# A nanobody against a Paenibacillus alkyl hydroperoxide reductase

The starting design was a nanobody modelled with all three CDR loops against a Paenibacillus protein annotated as alkyl hydroperoxide reductase/thiol-specific antioxidant/Mal allergen, possibly a single domain of it. All structures and binding effects here were computed, not measured. Numbering runs sequentially along each chain, not by an antibody scheme.

Target: MSTDDRMDRRRVAYFWASWCNPCVNELPLLNEAYKLSDVEMLAINVGENKETAQKFVDRYELEFPIVLDSDLNIKQNYQVVGMPLTVLIDEDGTMVERHEGELTEMEDILNFMARIKRDEKKLLRFQIK

Starting nanobody: EVQLVESGGGLVQAGDSLRLSCTASGRISSTDEMAWFRQAPGKEREFVSVILSILNVRDYADSVRGRFSISADSAKNTVYLQMNSLKPEDTAVYYCAVQSQLYYWLKGVNEDDYHWGQGTQVTVSS

Co-folded model of the target and the binder:
Amino acid sequence: MSTDDRMDRRRVAYFWASWCNPCVNELPLLNEAYKLSDVEMLAINVGENKETAQKFVDRYELEFPIVLDSDLNIKQNYQVVGMPLTVLIDEDGTMVERHEGELTEMEDILNFMARIKRDEKKLLRFQIK
Amino acid sequence: EVQLVESGGGLVQAGDSLRLSCTASGRISSTDEMAWFRQAPGKEREFVSVILSILNVRDYADSVRGRFSISADSAKNTVYLQMNSLKPEDTAVYYCAVQSQLYYWLKGVNEDDYHWGQGTQVTVSS
């Protein structure tokens, strides 16, 4: 009987827009954290077109994927109100944890990303205030 | 460099079903956007369906919604298009496509960013 060592496929999703200064300020730090970890991540650009998002991809040499949520469907599905928003999502796309607001230090970003490794089922009890 | 190979096409009757497969030579990540497009003779290539597994997002062109279903099997590096209730207007070469770095969205998708397979012919006779 083979053991499947598929890890929990939790990922980080980051919601941002070009008009959100704290979002844009976090992008290069987030990119550095992404390169230092083996975490799957994507950044969801809220309501903007490819040309707008591409400028920031080029400027910061972003290596994580960018998803354009031009129709705001993903924003609505995750009930995004304020940005930046960083979420942990499971393999079904369900949000299991969120951080609202800017993560301004590398340590904070890396600590949030590290929750993917230690949080299989035990973080299912998070509460929203 | 990813290479995509489509299979499963053929000649069928209206009302029949077919399942197309697209196998990638490299690993498909849950962050990769995988899509199906089709091109009928004398027409421009058109979007059919897309999947982005990390967000559990799937979408379809209006002309196929309710009849076609996209799915992925990451263990086999394969994306599927289940096509039910086929009509003669579904006759086309079907292409699998992938993009990994930048972007996706159905209604604003820029085809220049995709890697493309060679296509598989689907012919639906009445």

In CDR1, S29 and S30 hydrogen-bonded to target E40, S30 also bonded to target R11, and T31 rested against target E40 and L42. CDR2 was largely hydrophobic: L52 met target V67, I54 met target R11 and L42, and L55 met target I44, I74 and Y78. In CDR3, L102 lay against target I66, Y103 paired with that residue's backbone, and K107 and D113 formed salt bridges with target D71 and K50, respectively.

Each candidate was built on, and compared with, the best design so far. Substitutions always refer to the binder.

## CDR1 and CDR2 against the target's strands

Predictions placed L52Y+N56R below the starting design. In CDR2, L52 had touched target V67, while N56 only grazed target D92. The candidate had no reliable pose, so its new contacts were unknown. Arginine could in principle complement an aspartate, but either enlarged side chain may have been hard to fit.

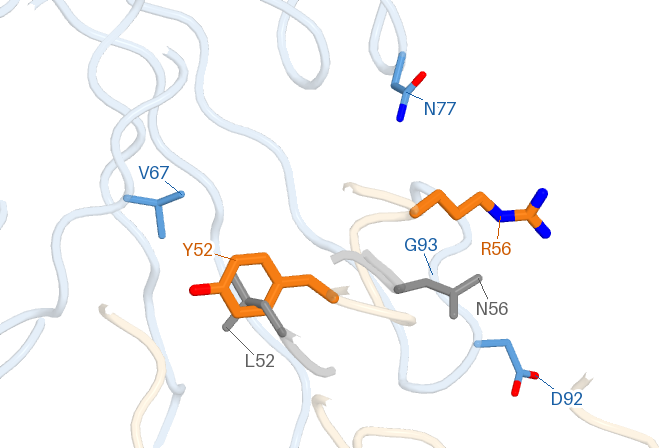
L52Y+N56R near target V67 and D92, with old side chains gray, new ones orange and target residues blue. These views use one predicted model apiece and draw its polar contacts as dashes; some don't hold up in repeat predictions, and the text doesn't count them.

Introducing R27Y+I54R gave looser predicted binding. R27 in CDR1 had no lasting contact, whereas I54 lay against target R11 and L42. No dependable pose emerged. An arginine between a positive side chain and a leucine is a plausible culprit, though it was not tested alone.

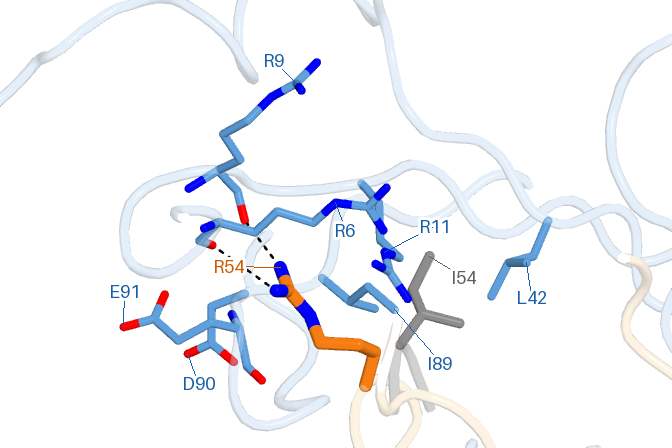
I54R near target R9, R11 and L42.

With T31H+I54R, the modelled hold was also looser. T31 had rested on target E40 and L42, and again the complex could not be placed with confidence. Both candidates containing R54 fell back, which strengthened the suspicion without clearing the histidine.

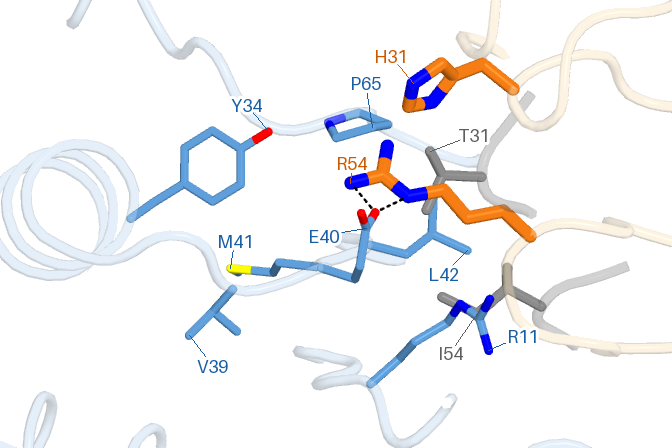
T31H+I54R near target R11, E40 and L42.

S30R was computed to be level with the starting design. The serine's hydrogen bonds to target R11 and E40 gave way to a positive charge close to R11, and binder S29 lost its bond to E40. The contacts looked poorer and did not explain the tie. Serine stayed.

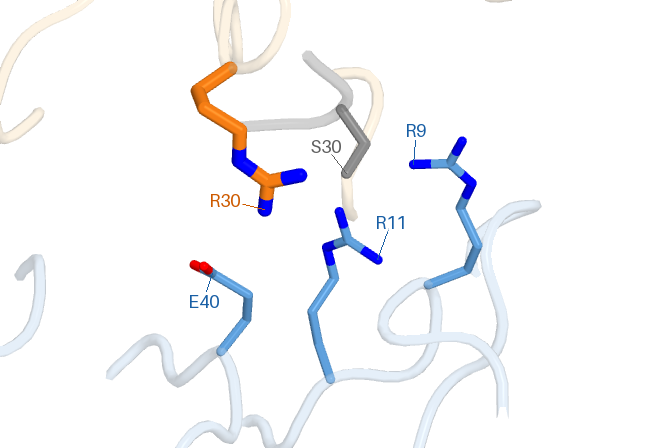
S30R near target R11 and E40, with the old binder overlaid on the new pose.

## The edges of the loops

Q101R brought weaker predicted binding. This CDR3 glutamine had only brushed target P65 and I66, yet the arginine version had no trustworthy pose. Such light contact offered little explanation.

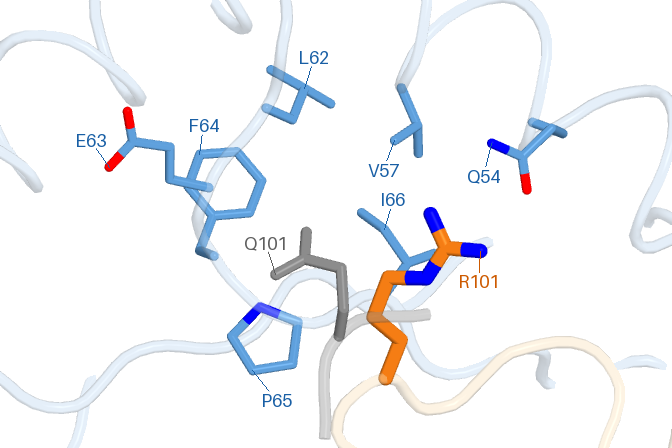
Q101R near target P65 and I66, with the candidate overlaid on the earlier pose.

R27T left the expected hold neither tighter nor looser. Neither side chain kept a steady contact, suggesting that this CDR1 position contributed little here. It was not adopted.

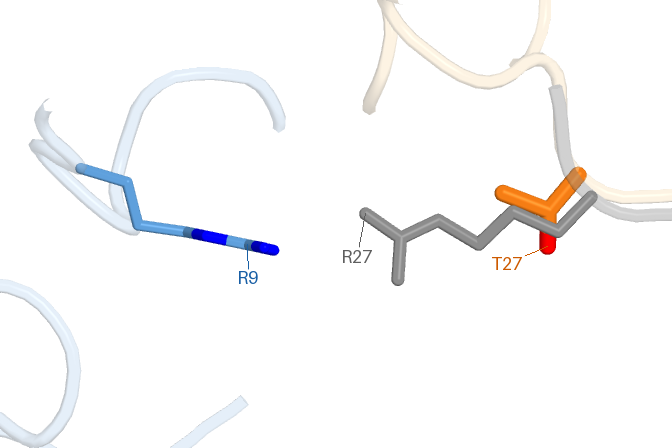
R27T near target R9.

Predictions put R58T above the starting design, making it the best design so far. Neither residue at this CDR2 position engaged the target consistently. Elsewhere, binder T31 reached target P65 and binder W105 gained backbone pairing with target L68, while binder S30 lost its hydrogen bond to target R11. The benefit was presumably indirect, perhaps because threonine, which favors strand conformations, changed how the loops sat.

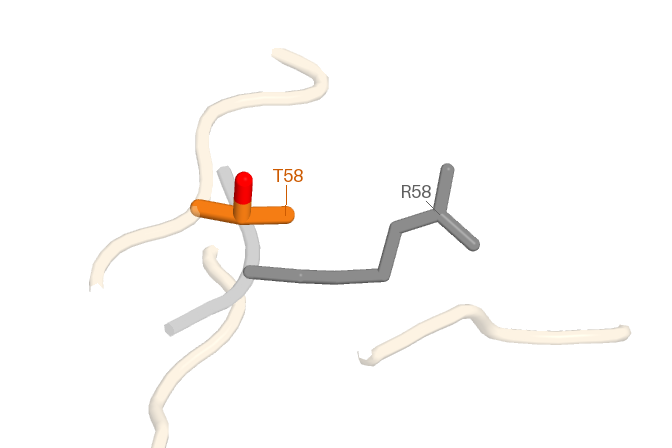
R58T, with no target residue close enough to be drawn.

## Around the target's I66–L68 strand

Y103F gave steady predicted binding, although the pose shifted. Y103 had paired with the backbone of target I66 and L68 and touched V67. F103 instead nestled between target I66 and L68 and the helix bearing K50, A53, Q54 and V57. Binder L102 took up backbone pairing with I66, while binder L102 and Y104 left target K50, and Y104 also left L68. Gains and losses apparently balanced, and tyrosine stayed.

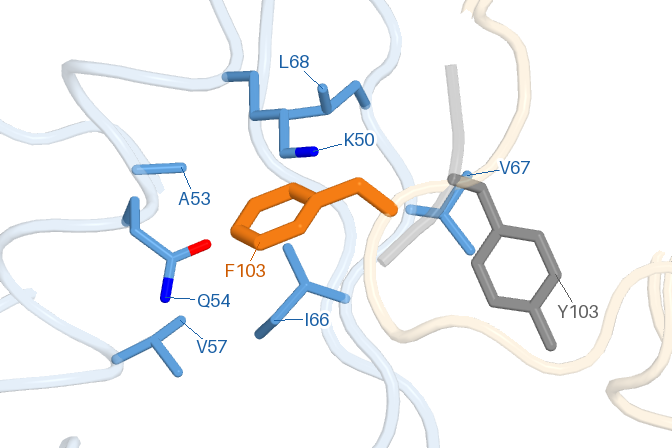
Y103F among target K50, A53, Q54, V57, I66 and L68.

L52V loosened the modelled hold. Leucine had reached target V67, and the shorter valine yielded no convincing pose. Together with the earlier tyrosine-containing candidate, this suggested that size and shape mattered at this CDR2 position, beyond hydrophobicity.

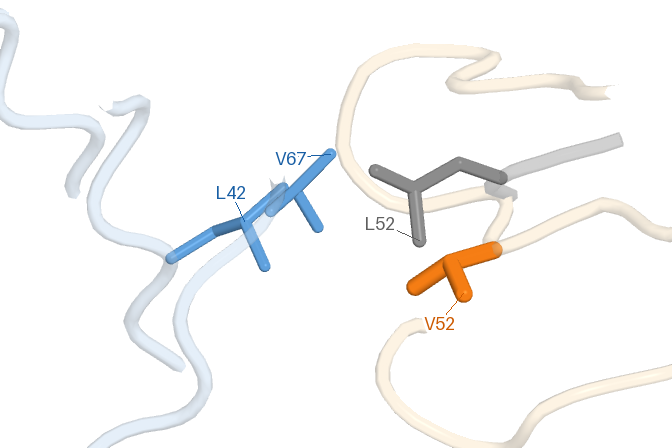
L52V near target L42 and V67.

Q101R, now on the design carrying T58, was computed to be level with the best design so far. Glutamine had skimmed target L62 through I66, and arginine skimmed only P65 and I66. It was not kept, but its two different outcomes showed that a substitution's predicted effect can depend on the rest of the binder.

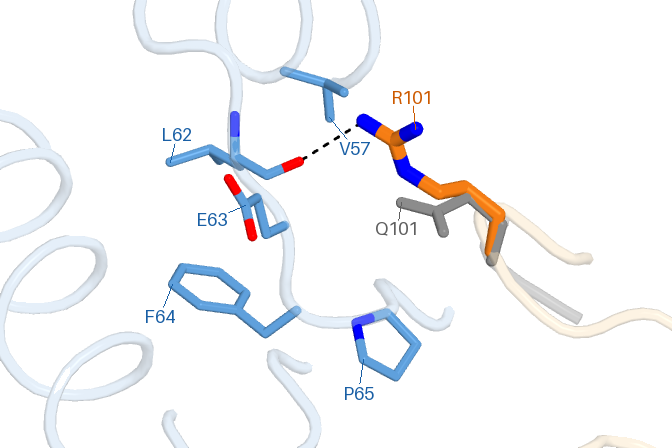
Q101R beside target L62, E63, F64 and P65.

Introducing Y103I+W105D tightened predicted binding, and both substitutions were carried forward. The pose shifted, with I103 trading the tyrosine's backbone pairing for side-chain contacts with target K50, A53, Q54, V57 and L68. W105 had paired with the backbone of target L68 and touched I74, whereas D105 simply rested against L68.

Binder L102 exchanged its packing against target K50 and I66 for contact with E63 and backbone pairing with I66. Binder Y104 left target K50, and binder S30 gained contact with target R11. Isoleucine plausibly suited the largely nonpolar patch between helix and strand, but phenylalanine had reached it without a gain, so neither substitution could take the credit alone.

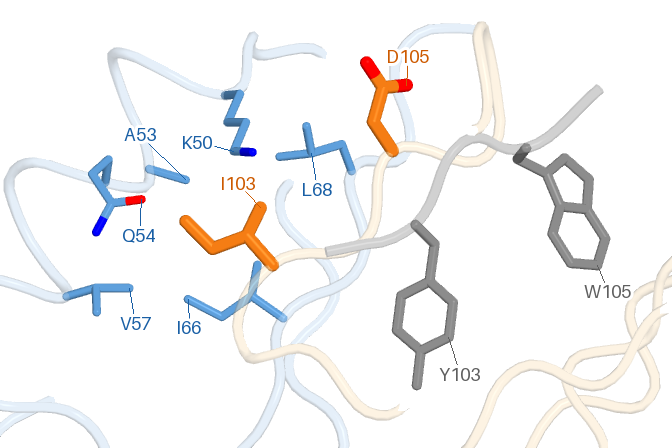
Y103I+W105D near target K50, A53, Q54, V57 and L68, with the old binder overlaid on the new pose.

## The surface around target E40 and L42

S30R+L55Y made the expected hold far looser. S30 had touched target R11 and bonded to E40 through both side chain and backbone, while L55 sat among target L42, I44, I74 and Y78. No reliable pose remained. Tyrosine may have crowded that hydrophobic cluster, but S30R had been tolerated only in an earlier design, so either could have been responsible.

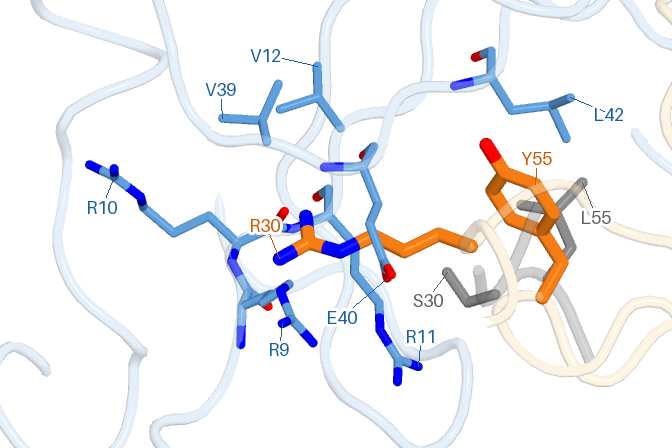
S30R+L55Y near target R11, E40 and L42, with the candidate overlaid on the earlier pose.

Predictions placed S30Y far below the best design so far. Tyrosine lay against target E40 and M41 and bonded to the M41 backbone, but gave up the serine's bonds to E40. As the pose shifted, binder S29 and T31 lost their contacts with E40, and binder L52 left target L42. Since the long, flexible arginine had once been tolerated, the rigid ring may have been the difficulty.

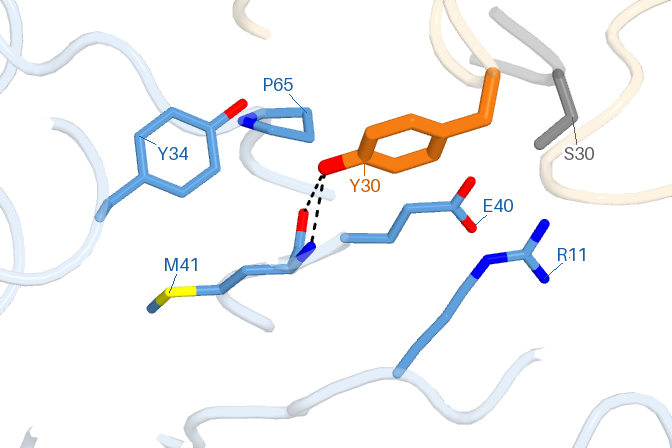
S30Y near target R11, E40 and M41, with the old binder overlaid on the new pose.

## Beside target I74 and D71

V57I gave much tighter predicted binding and joined the best design so far. Both valine and isoleucine at this CDR2 position touched target I74. Around them, binder N56 settled against target D92 and bonded to its backbone, and binder T31 gained contact with target L42. Binder L52 left target L42 and V67, and binder L55 left target I44. The extra carbon may have improved the fit against I74 and reseated the loop.

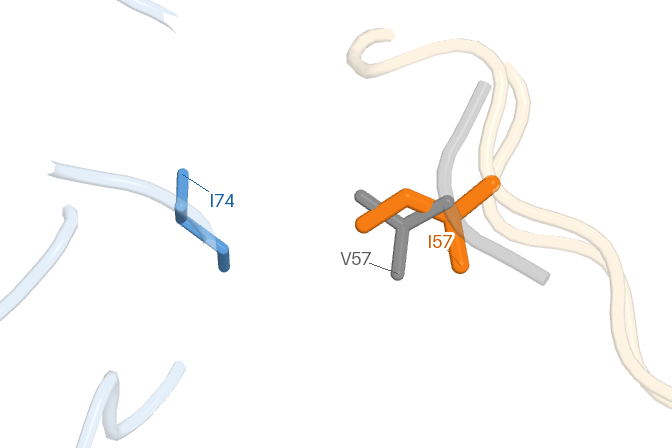
V57I beside target I74.

K107N left the modelled hold neither tighter nor looser. A salt bridge to target D71 became a hydrogen bond to the same residue, suggesting that a neutral polar partner sufficed for this CDR3 contact. Lysine stayed.

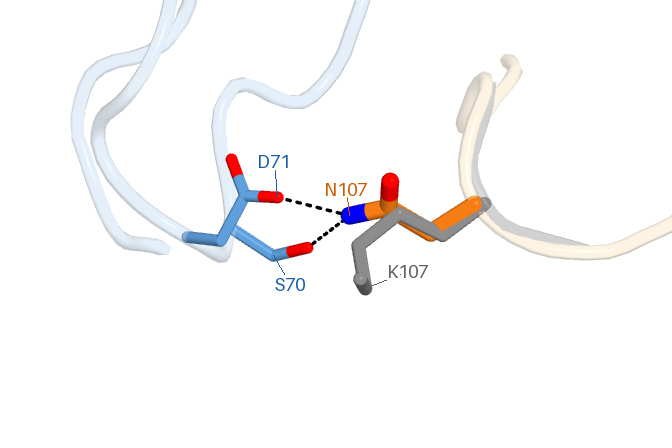
K107N near target S70 and D71.

## The interface as a whole

The best design overall carried V57I+R58T+Y103I+W105D. Its interface was confidently modelled, and its predicted binding was far better than the start's.

Final nanobody: EVQLVESGGGLVQAGDSLRLSCTASGRISSTDEMAWFRQAPGKEREFVSVILSILNITDYADSVRGRFSISADSAKNTVYLQMNSLKPEDTAVYYCAVQSQLIYDLKGVNEDDYHWGQGTQVTVSS

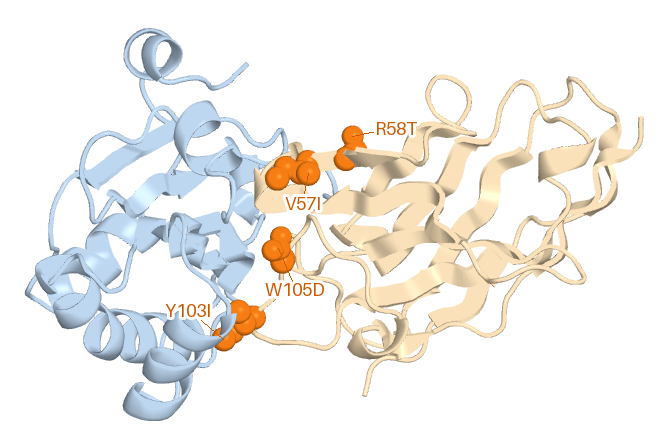
The final complex, with the target pale blue, the binder pale orange and the substituted side chains as orange spheres.

In CDR1, the predictions favored small polar residues: S29 and S30 hydrogen-bonding to target E40, with T31 against target E40, M41 and L42. In CDR2, they favored aliphatic side chains: I54 against target R11 and L42, L55 against target L42, I74 and Y78, and I57 against target I74. N56 bonded to the backbone of target D92, and threonine was preferred to arginine at 58.

CDR3 held the target's I66–L68 strand through backbone pairing by L102 and Y104, with Y104 and L106 against target V67. The favored arrangement combined hydrophobic I103, between that strand and the neighboring helix, with polar D105 bonding to target S70. Lysine or asparagine at 107 served target D71 about equally.

The predictions argued against tyrosine at binder position 30 and valine at 52, and showed no benefit from arginine at 30 or 101. Arginine at 54 or 56, tyrosine at 52 or 55 and histidine at 31 were also suspect, though each was tested only alongside another substitution.